# Side-chain swaps in a nanobody against a Prosthecobacter crystallin-related protein

The nanobody covers a patch of β-strands and adjoining loops on a beta/gamma crystallin-related protein from Prosthecobacter sp. The patch combines aromatic and aliphatic side chains with exposed backbone.

Target: MKLHHTLLLTLFGLLTLASCSGHLPNTSPAYYNPNCYANIYEDSDLHGEVVQIQGPASFSSLKHLKGRDWDSMISSIQTGPGCWLVLYKDKDFKDTSMVIGPNTTTAKLGEMDDEVESIKVFDRLP

Starting nanobody: QVQLQESGGGLVQPGGSLRLSCAASGTIFSFNAMGWYRQAPGKERELVASINGDGSTYYAESVEGRFTISRDNVKNTLYLQMNSLKPEDTAMYYCRDFNKQSWGQGTQVTVSS

The two are predicted to dock like this:
């Protein structure tokens, strides 16, 4: 006697398991956007140690960025063609903020010099 | 919570001018990066202009030379002066505080003959 009725459960609601507060599902943080990067520099005028950060990403603290402590150390920035930064003076995106647009060399951060403690990196500002 | 109240929109002929205002409450306005966004029907919201606490600004290419963003830190008010308006500038305009995620209600700008 053969059972020919296999119940095909098309209940793959796995897409609904993604929780994202925007358009995109909350999966790994990355699609890769090669244009969404910024170089952050320890010294003014693009001098000193440099590290590249990529977006979209949020860094609520810079204490452990790319294996180093960058808290309150940033003095200059260079943004890629598809990169927006919002810099914050305090951790968790608080206090004084500064927006830097794409393709921008910010050789001096002024009042934000050695004050940046958190960053949001966007390939498109929402 | 910060609340943002946009005003100053209206109907204007091509080549005309409008000044938008955004009153902010419940925040330290003078330190926050602020901006104006717009959304035309069926389009995504786009950044038009922004201003940082140090007064440095950004303008979208489509509005540079025609629009001027400014702020009054005594009145906690953000402004957008819009000159030489074009039909393509027709949109709902929104004020943004980059330290917050909420949006205001917007003010409609309609440029038509």
């Amino acid at each position: 006697m053969k059972l020919h009725h296999t119940l095909l459960l098309t209940l793959f609601g796995l897409l609904t398991l993604a929780s994202c507060s925007g358009h995109l599902p909350n999966t790994s943080p990355a699609y890769y956007n090669p244009n969404c990067y910024a170089n952050i520099y320890e010294d003014s005028d693009l001098h000193g140690e440099v590290v590249q950060i990529q977006g979209p990403a949020s860094f609520s603290s810079l204490k452990h960025l790319k294996g180093r402590d960058w808290d309150s150390m940033i003095s200059s920035i260079q943004t890629g063609p598809g990169c927006w930064l919002v810099l914050y003076k305090d951790k968790d995106f608080k206090d004084t903020s500064m927006v830097i647009g794409p393709n921008t060399t910010t050789a001096k951060l002024g009042e934000m010099d050695d004050e940046v403690e958190s960053i949001k990196v966007f390939d498109r500002l929402p | 919570q910060v609340q943002l109240q946009e005003s100053g929109g209206g109907l204007v002929q091509p080549g005309g001018s409008l000044r938008l205002s955004c009153a902010a409450s419940g925040t330290i306005f003078s330190f926050n990066a602020m901006g104006w966004y717009r959304q035309a029907p069926g389009k995504e919201r786009e950044l038009v202009a922004s201003i940082n606490g140090d007064g440095s600004t950004y303008y979208a290419e489509s509005v540079e030379g025609r629009f001027t963003i400014s702020r009054d830190n005594v009145k906690n008010t953000l402004y957008l002066q819009m000159n030489s308006l074009k039909p393509e500038d027709t949109a709902m305009y929104y004020c943004r505080d980059f330290n917050k995620q909420s949006w205001g209600q917007g003010t409609q700008v309609t440029v038509s003959s």

Numbering is sequential along each chain, not by an antibody scheme. Every structure and binding outcome here is computed, and nothing is measured. Each variant is built on, and compared with, the best design so far, called the reference.

## 1. F31T

The F31T variant is predicted to bind better and becomes the reference. In CDR1, threonine keeps phenylalanine's packing on target Thr96, although the backbone hydrogen bond to target Ser97 drops out of this model. Binder Ser50 gains contact with target Val99, and binder Tyr58 with target Gly101 and Pro102, so the smaller residue may let the nanobody settle differently.

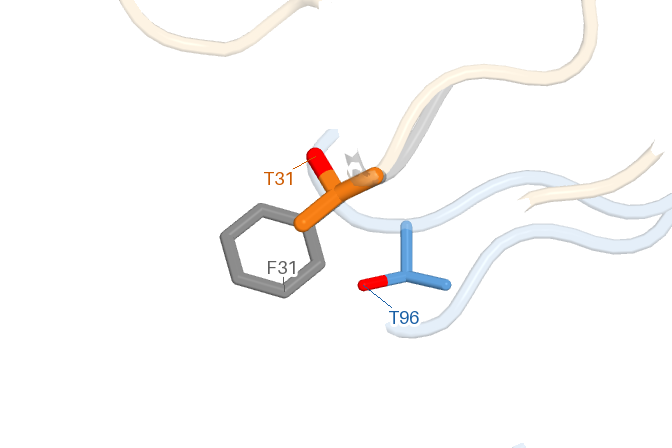
F31T beside target Thr96, with the old side chain gray, the new one orange and target residues blue. Dashes in these pictures mark polar contacts in a single prediction; a bond that most other predictions lack is treated as absent in the text.

## 2. R96M

With R96M in place, predicted binding is about the same, and the swap is not kept. Arginine and methionine at this CDR3 position both only graze target Pro126, which suggests the charge contributes little. Elsewhere, packing contacts are both gained and lost.

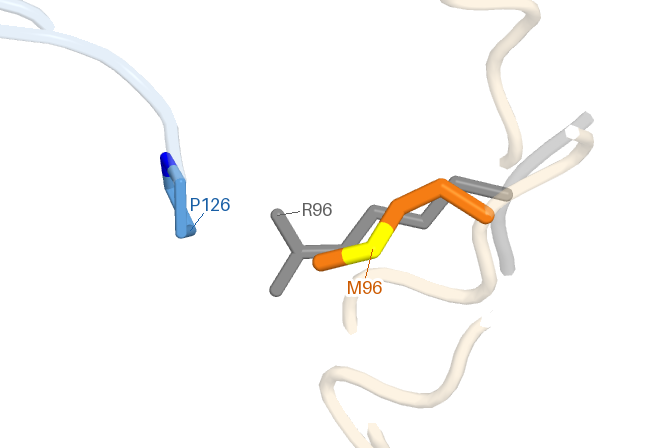
R96M beside target Pro126.

## 3. N99P

For N99P, the computed result is a large loss, with no reliable docking. Binder Asn99 in CDR3 hydrogen-bonds to target Ser97 and the backbone of target Asp95. Proline has no hydrogen-bond donor and restricts the loop, and either could explain the loss.

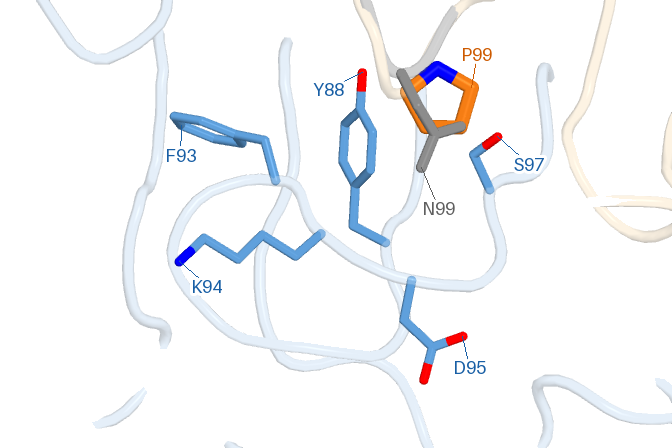
N99P laid onto the earlier pose, with target Tyr88, Phe93, Lys94, Asp95 and Ser97.

## 4. T31F/A33I

The T31F/A33I variant is predicted to bind far worse, and its placement is uncertain. Restoring binder Phe31, which packed on target Thr96, leaves A33I as the only difference from the starting design. Binder Ala33 in CDR1 lies against target Ser97 and Met98, with its backbone hydrogen-bonded to Ser97. Branched isoleucine probably cannot fit so close to the strand.

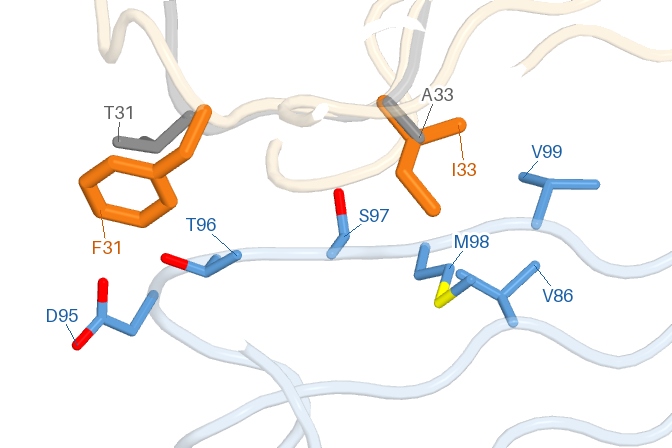
T31F/A33I laid onto the earlier pose, with target Val86 and Asp95 through Val99.

## 5. I28T/N32H

With I28T/N32H in place, predicted binding is stronger, and both CDR1 swaps enter the reference. Position 28 has no stable target contact before or after, and histidine at 32 brushes target Asp95 and Ser97 as asparagine did. Binder Leu47 gains packing on target Trp84, while the contacts gained in variant 1 disappear. These changes do not clearly explain the gain, and neither swap is isolated.

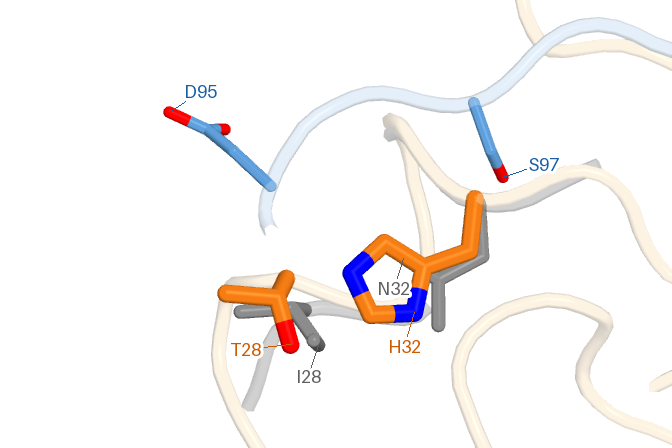
I28T/N32H with target Asp95 and Ser97.

## 6. N52F

Modelling N52F gives a large loss in binding and no dependable pose. Binder Asn52 in CDR2 packs on target Met98 and hydrogen-bonds to the backbone of target Val99. A phenyl ring cannot make that bond and may crowd the strand.

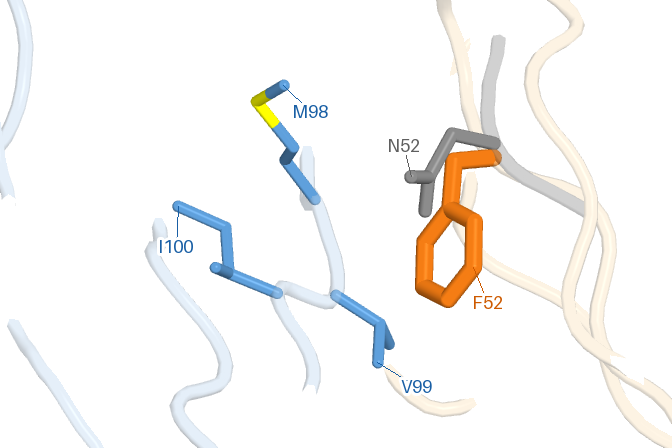
N52F laid onto the earlier pose, with target Met98, Val99 and Ile100.

## 7. F98W

The F98W variant is predicted to bind worse. Like phenylalanine, tryptophan at this CDR3 position packs on target Val86, Val99 and Pro126 and keeps a backbone hydrogen bond to target Tyr88. The contacts do not explain the loss, though the larger ring may fit this hydrophobic site less well.

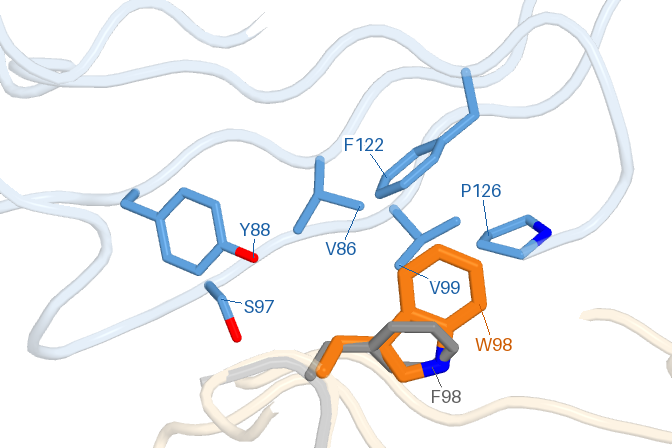
F98W with target Val86, Tyr88, Ser97, Val99, Phe122 and Pro126.

## 8. N99H

With N99H in place, predicted binding is far weaker, and no reliable complex emerges. In the reference, binder Asn99 packs on target Tyr88 while bonding to target Asp95 and Ser97. Histidine can also form hydrogen bonds, but its ring probably cannot match the compact amide's geometry.

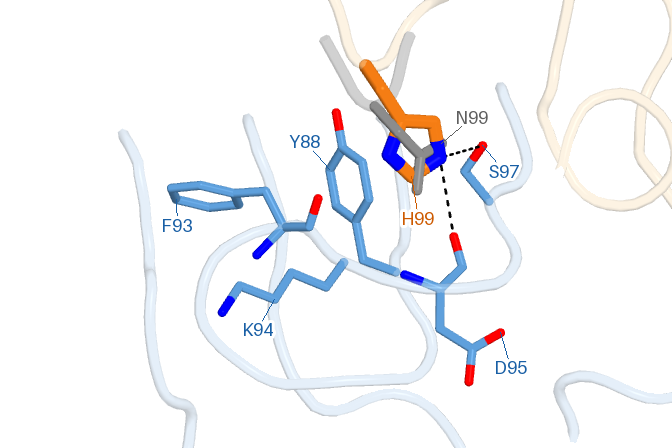
N99H with target Tyr88, Phe93, Lys94, Asp95 and Ser97.

## 9. Y58R/R96I

For Y58R/R96I, the computed result is parity, so the reference stands. In CDR2, arginine gives up tyrosine's packing on target Trp84 and only skims target Ile100, Gly101 and Thr104. Binder Ile96 packs more closely on target Pro126, binder Arg45 bonds to that proline's backbone, and binder Gln101 meets target Lys120. Gains and losses may cancel.

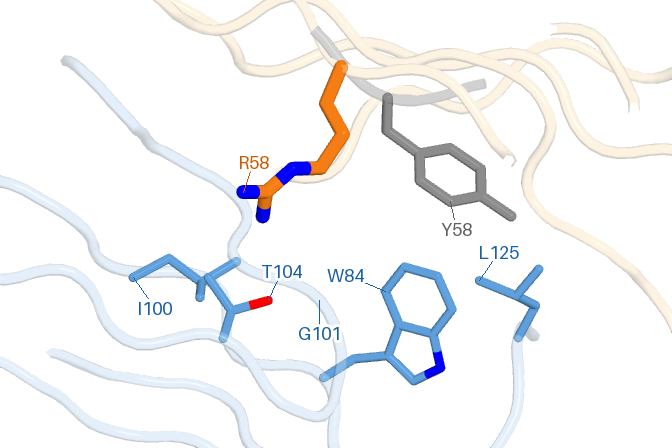
Y58R with target Trp84, Ile100, Gly101, Thr104 and Leu125.

## 10. N99R

The N99R variant is predicted to bind far worse and finds no settled position. Arginine offers hydrogen-bond donors, but on a long, charged chain that probably overshoots target Asp95 and Ser97. Together with proline and histidine, it suggests that the site needs asparagine's particular size and polarity.

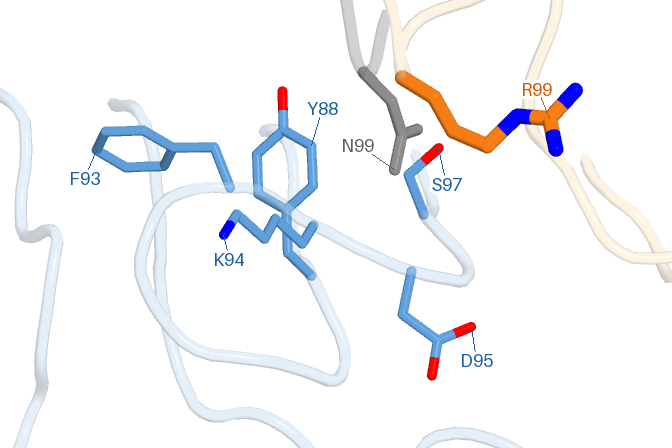
N99R with target Tyr88, Phe93, Lys94, Asp95 and Ser97.

## 11. R96M/Q101M

With R96M/Q101M in place, predicted binding is stronger, and the pair is carried forward. Binder Met96 still only grazes target Pro126. Also in CDR3, Gln101 lightly touched target Lys120, whereas Met101 packs on target Phe122, an aromatic partner suited to a flexible, nonpolar chain. R96M alone was neutral in an earlier background, which points toward Q101M, though that swap is not tested alone.

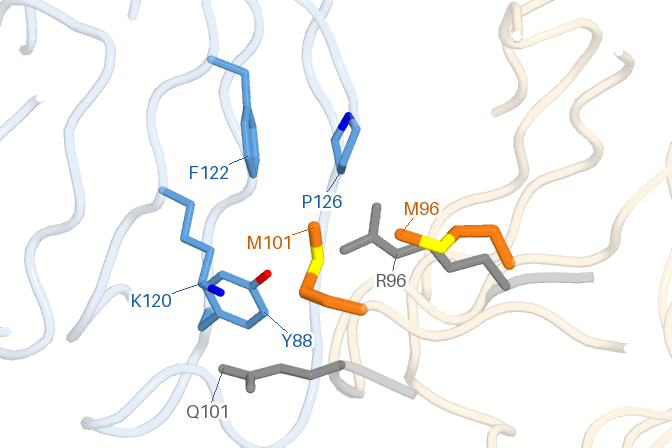
R96M/Q101M with target Tyr88, Lys120, Phe122 and Pro126.

## 12. N52S/F98M

Modelling N52S/F98M gives a large loss relative to the reference. Binder Ser52 retains asparagine's packing on target Met98 and its bond to the Val99 backbone. Methionine at binder position 98 keeps target Val86, Val99 and the bond to Tyr88, but loses Leu125. Binder Ala33 also leaves target Met98, and new CDR2 contacts do not compensate. The missing ring is a plausible cause, but the swaps are not separated.

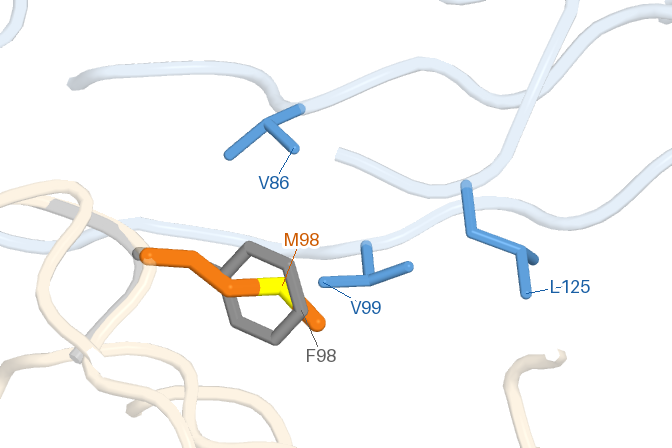
F98M with target Val86, Val99 and Leu125.

## 13. T31P/H32F

The T31P/H32F variant is predicted to bind far worse, with no trustworthy pose. In this reference, binder Thr31 packs on target Thr96 and has a backbone hydrogen bond to target Ser97. Proline may distort that pairing, while phenylalanine replaces histidine with a nonpolar ring near target Asp95 and Ser97. Either could be responsible.

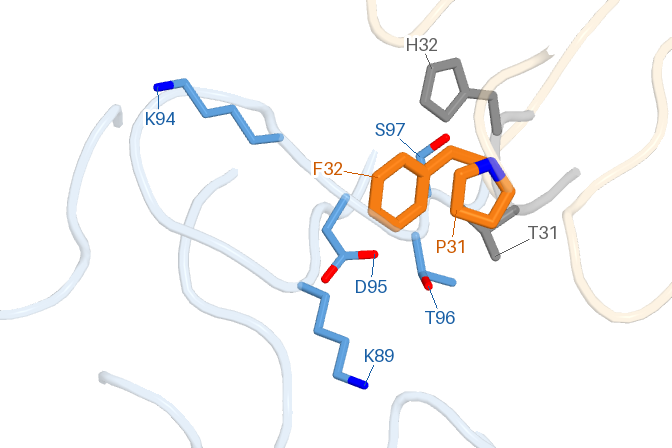
T31P/H32F laid onto the earlier pose, with target Lys89 and Lys94 through Ser97.

## 14. A33I/F98Y

With A33I/F98Y in place, predicted binding is far weaker, and the docking is unresolved. Isoleucine again replaces the alanine that sits against target Ser97, Met98 and Val99. Tyrosine adds a hydroxyl to the ring packed on target Val86, Val99 and Leu125. Given variant 4, A33I could suffice for the loss, leaving tyrosine's own effect unknown.

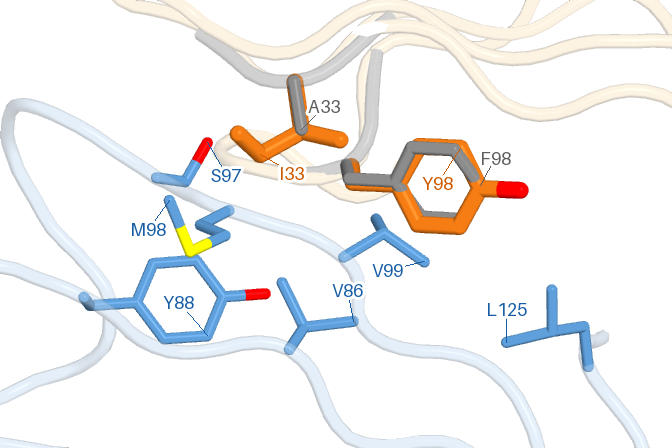
A33I/F98Y laid onto the earlier pose, with target Val86, Tyr88, Ser97, Met98, Val99 and Leu125.

## 15. Y58N

For Y58N, the computed result is parity, and tyrosine stays. Asparagine loses the packing on target Trp84 and only brushes target Val99. Binder Asp54 and Phe98 gain contacts with target Glu111 and Pro126, respectively, while binder Glu44 loses its salt bridge to target Arg124 and binder Trp103 leaves Pro126. As in variant 9, the ring at 58 appears dispensable.

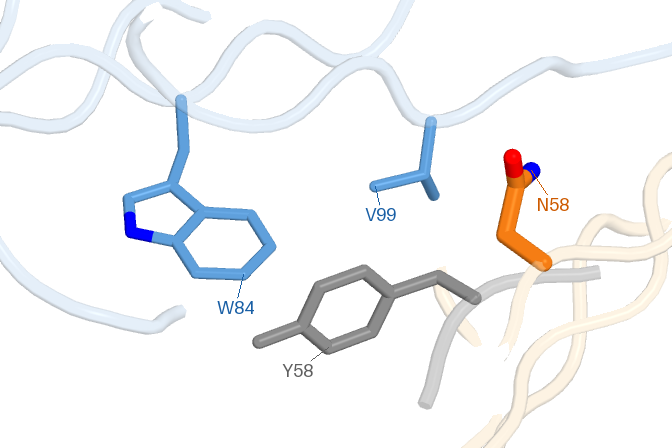
Y58N with target Trp84 and Val99.

## 16. G53P

The G53P variant is predicted to bind better and becomes the reference. Glycine in CDR2 lightly touches target Ser97, proline adds only a faint contact with target Thr96, and binder Leu47 loses target Leu125. The contacts do not account for the gain. Proline may instead stiffen the loop in a suitable shape.

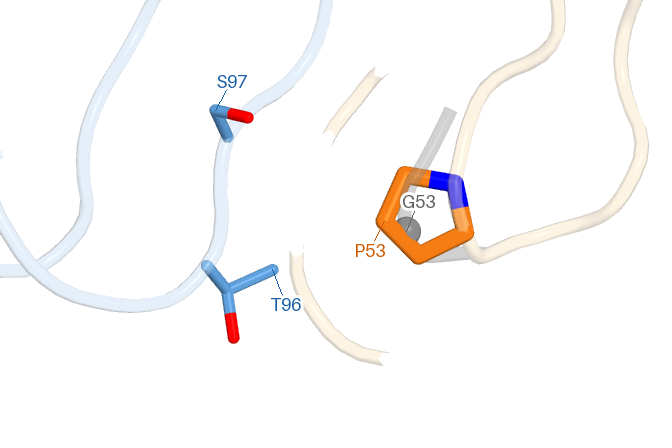
G53P with target Thr96 and Ser97.

## 17. S50F/P53L

With S50F/P53L in place, predicted binding is about the same, and neither swap is kept. In CDR2, Ser50 only skims target Val99, whereas Phe50 packs on both Val99 and Trp84. Binder Leu53 grazes target Thr96 and Glu111 instead of Thr96 and Ser97. Added packing may offset the loss of proline's rigidity, but neither effect is isolated.

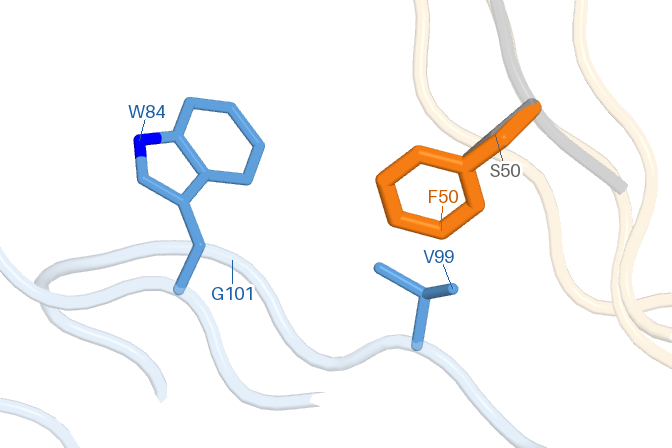
S50F with target Trp84, Val99 and Gly101.

## 18. F98L

Modelling F98L gives a large loss in binding. Leucine keeps the backbone bond to target Tyr88 but loses the packing on target Val86, Val99 and Leu125. Hydrophobicity alone appears insufficient without the ring's reach and shape.

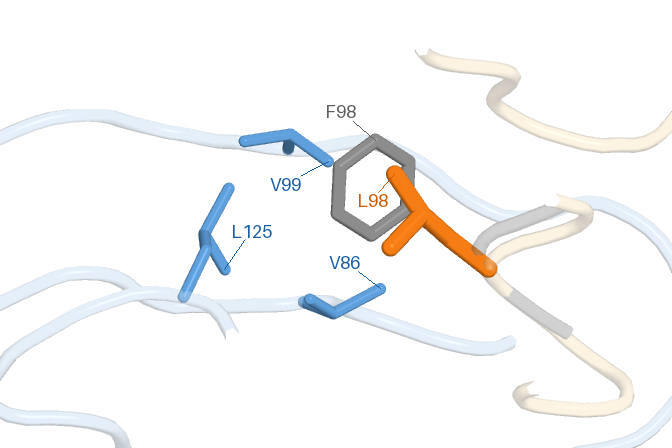
F98L with target Val86, Val99 and Leu125.

## The best design and what the target favors

The best design is variant 16, which carries I28T/F31T/N32H/G53P/R96M/Q101M. It has a confidently modelled interface and is predicted to bind far better than the start.

Final nanobody: QVQLQESGGGLVQPGGSLRLSCAASGTTFSTHAMGWYRQAPGKERELVASINPDGSTYYAESVEGRFTISRDNVKNTLYLQMNSLKPEDTAMYYCMDFNKMSWGQGTQVTVSS

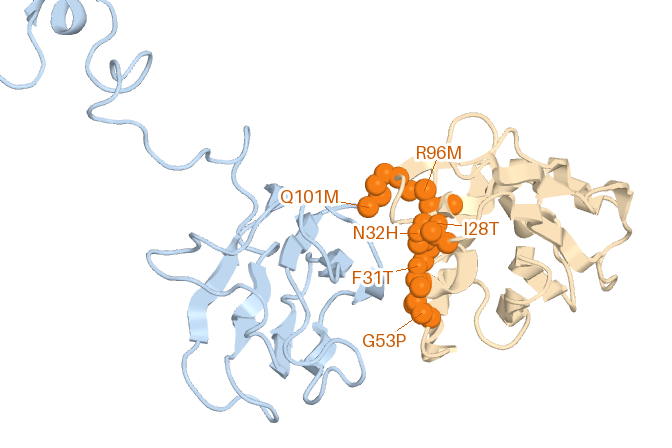
The final complex, with the target pale blue, the binder pale orange and side chains that differ from the start as orange spheres.

The predictions favor a close fit along target Asp95 through Val99. On the binder, this means a small alanine at 33, asparagine at 52 bonding to the Val99 backbone, and asparagine at 99 linking Asp95 and Ser97. Binder position 98 is best served by phenylalanine, packed on target Val86, Val99 and Leu125.

Around this core, the models favor binder Thr31, Pro53 and, as part of a pair, Met101 against target Phe122. Binder positions 58 and 96 tolerate varied side chains. Framework residues complete the interface, with Leu47 on target Trp84, Glu44 paired with target Arg124, and Tyr37 and Trp103 at target Pro126, though none is varied here.

The predictions argue against added bulk at binder positions 33 and 52, proline, histidine or arginine at 99, tryptophan or leucine at 98, and the N52S/F98M and T31P/H32F combinations.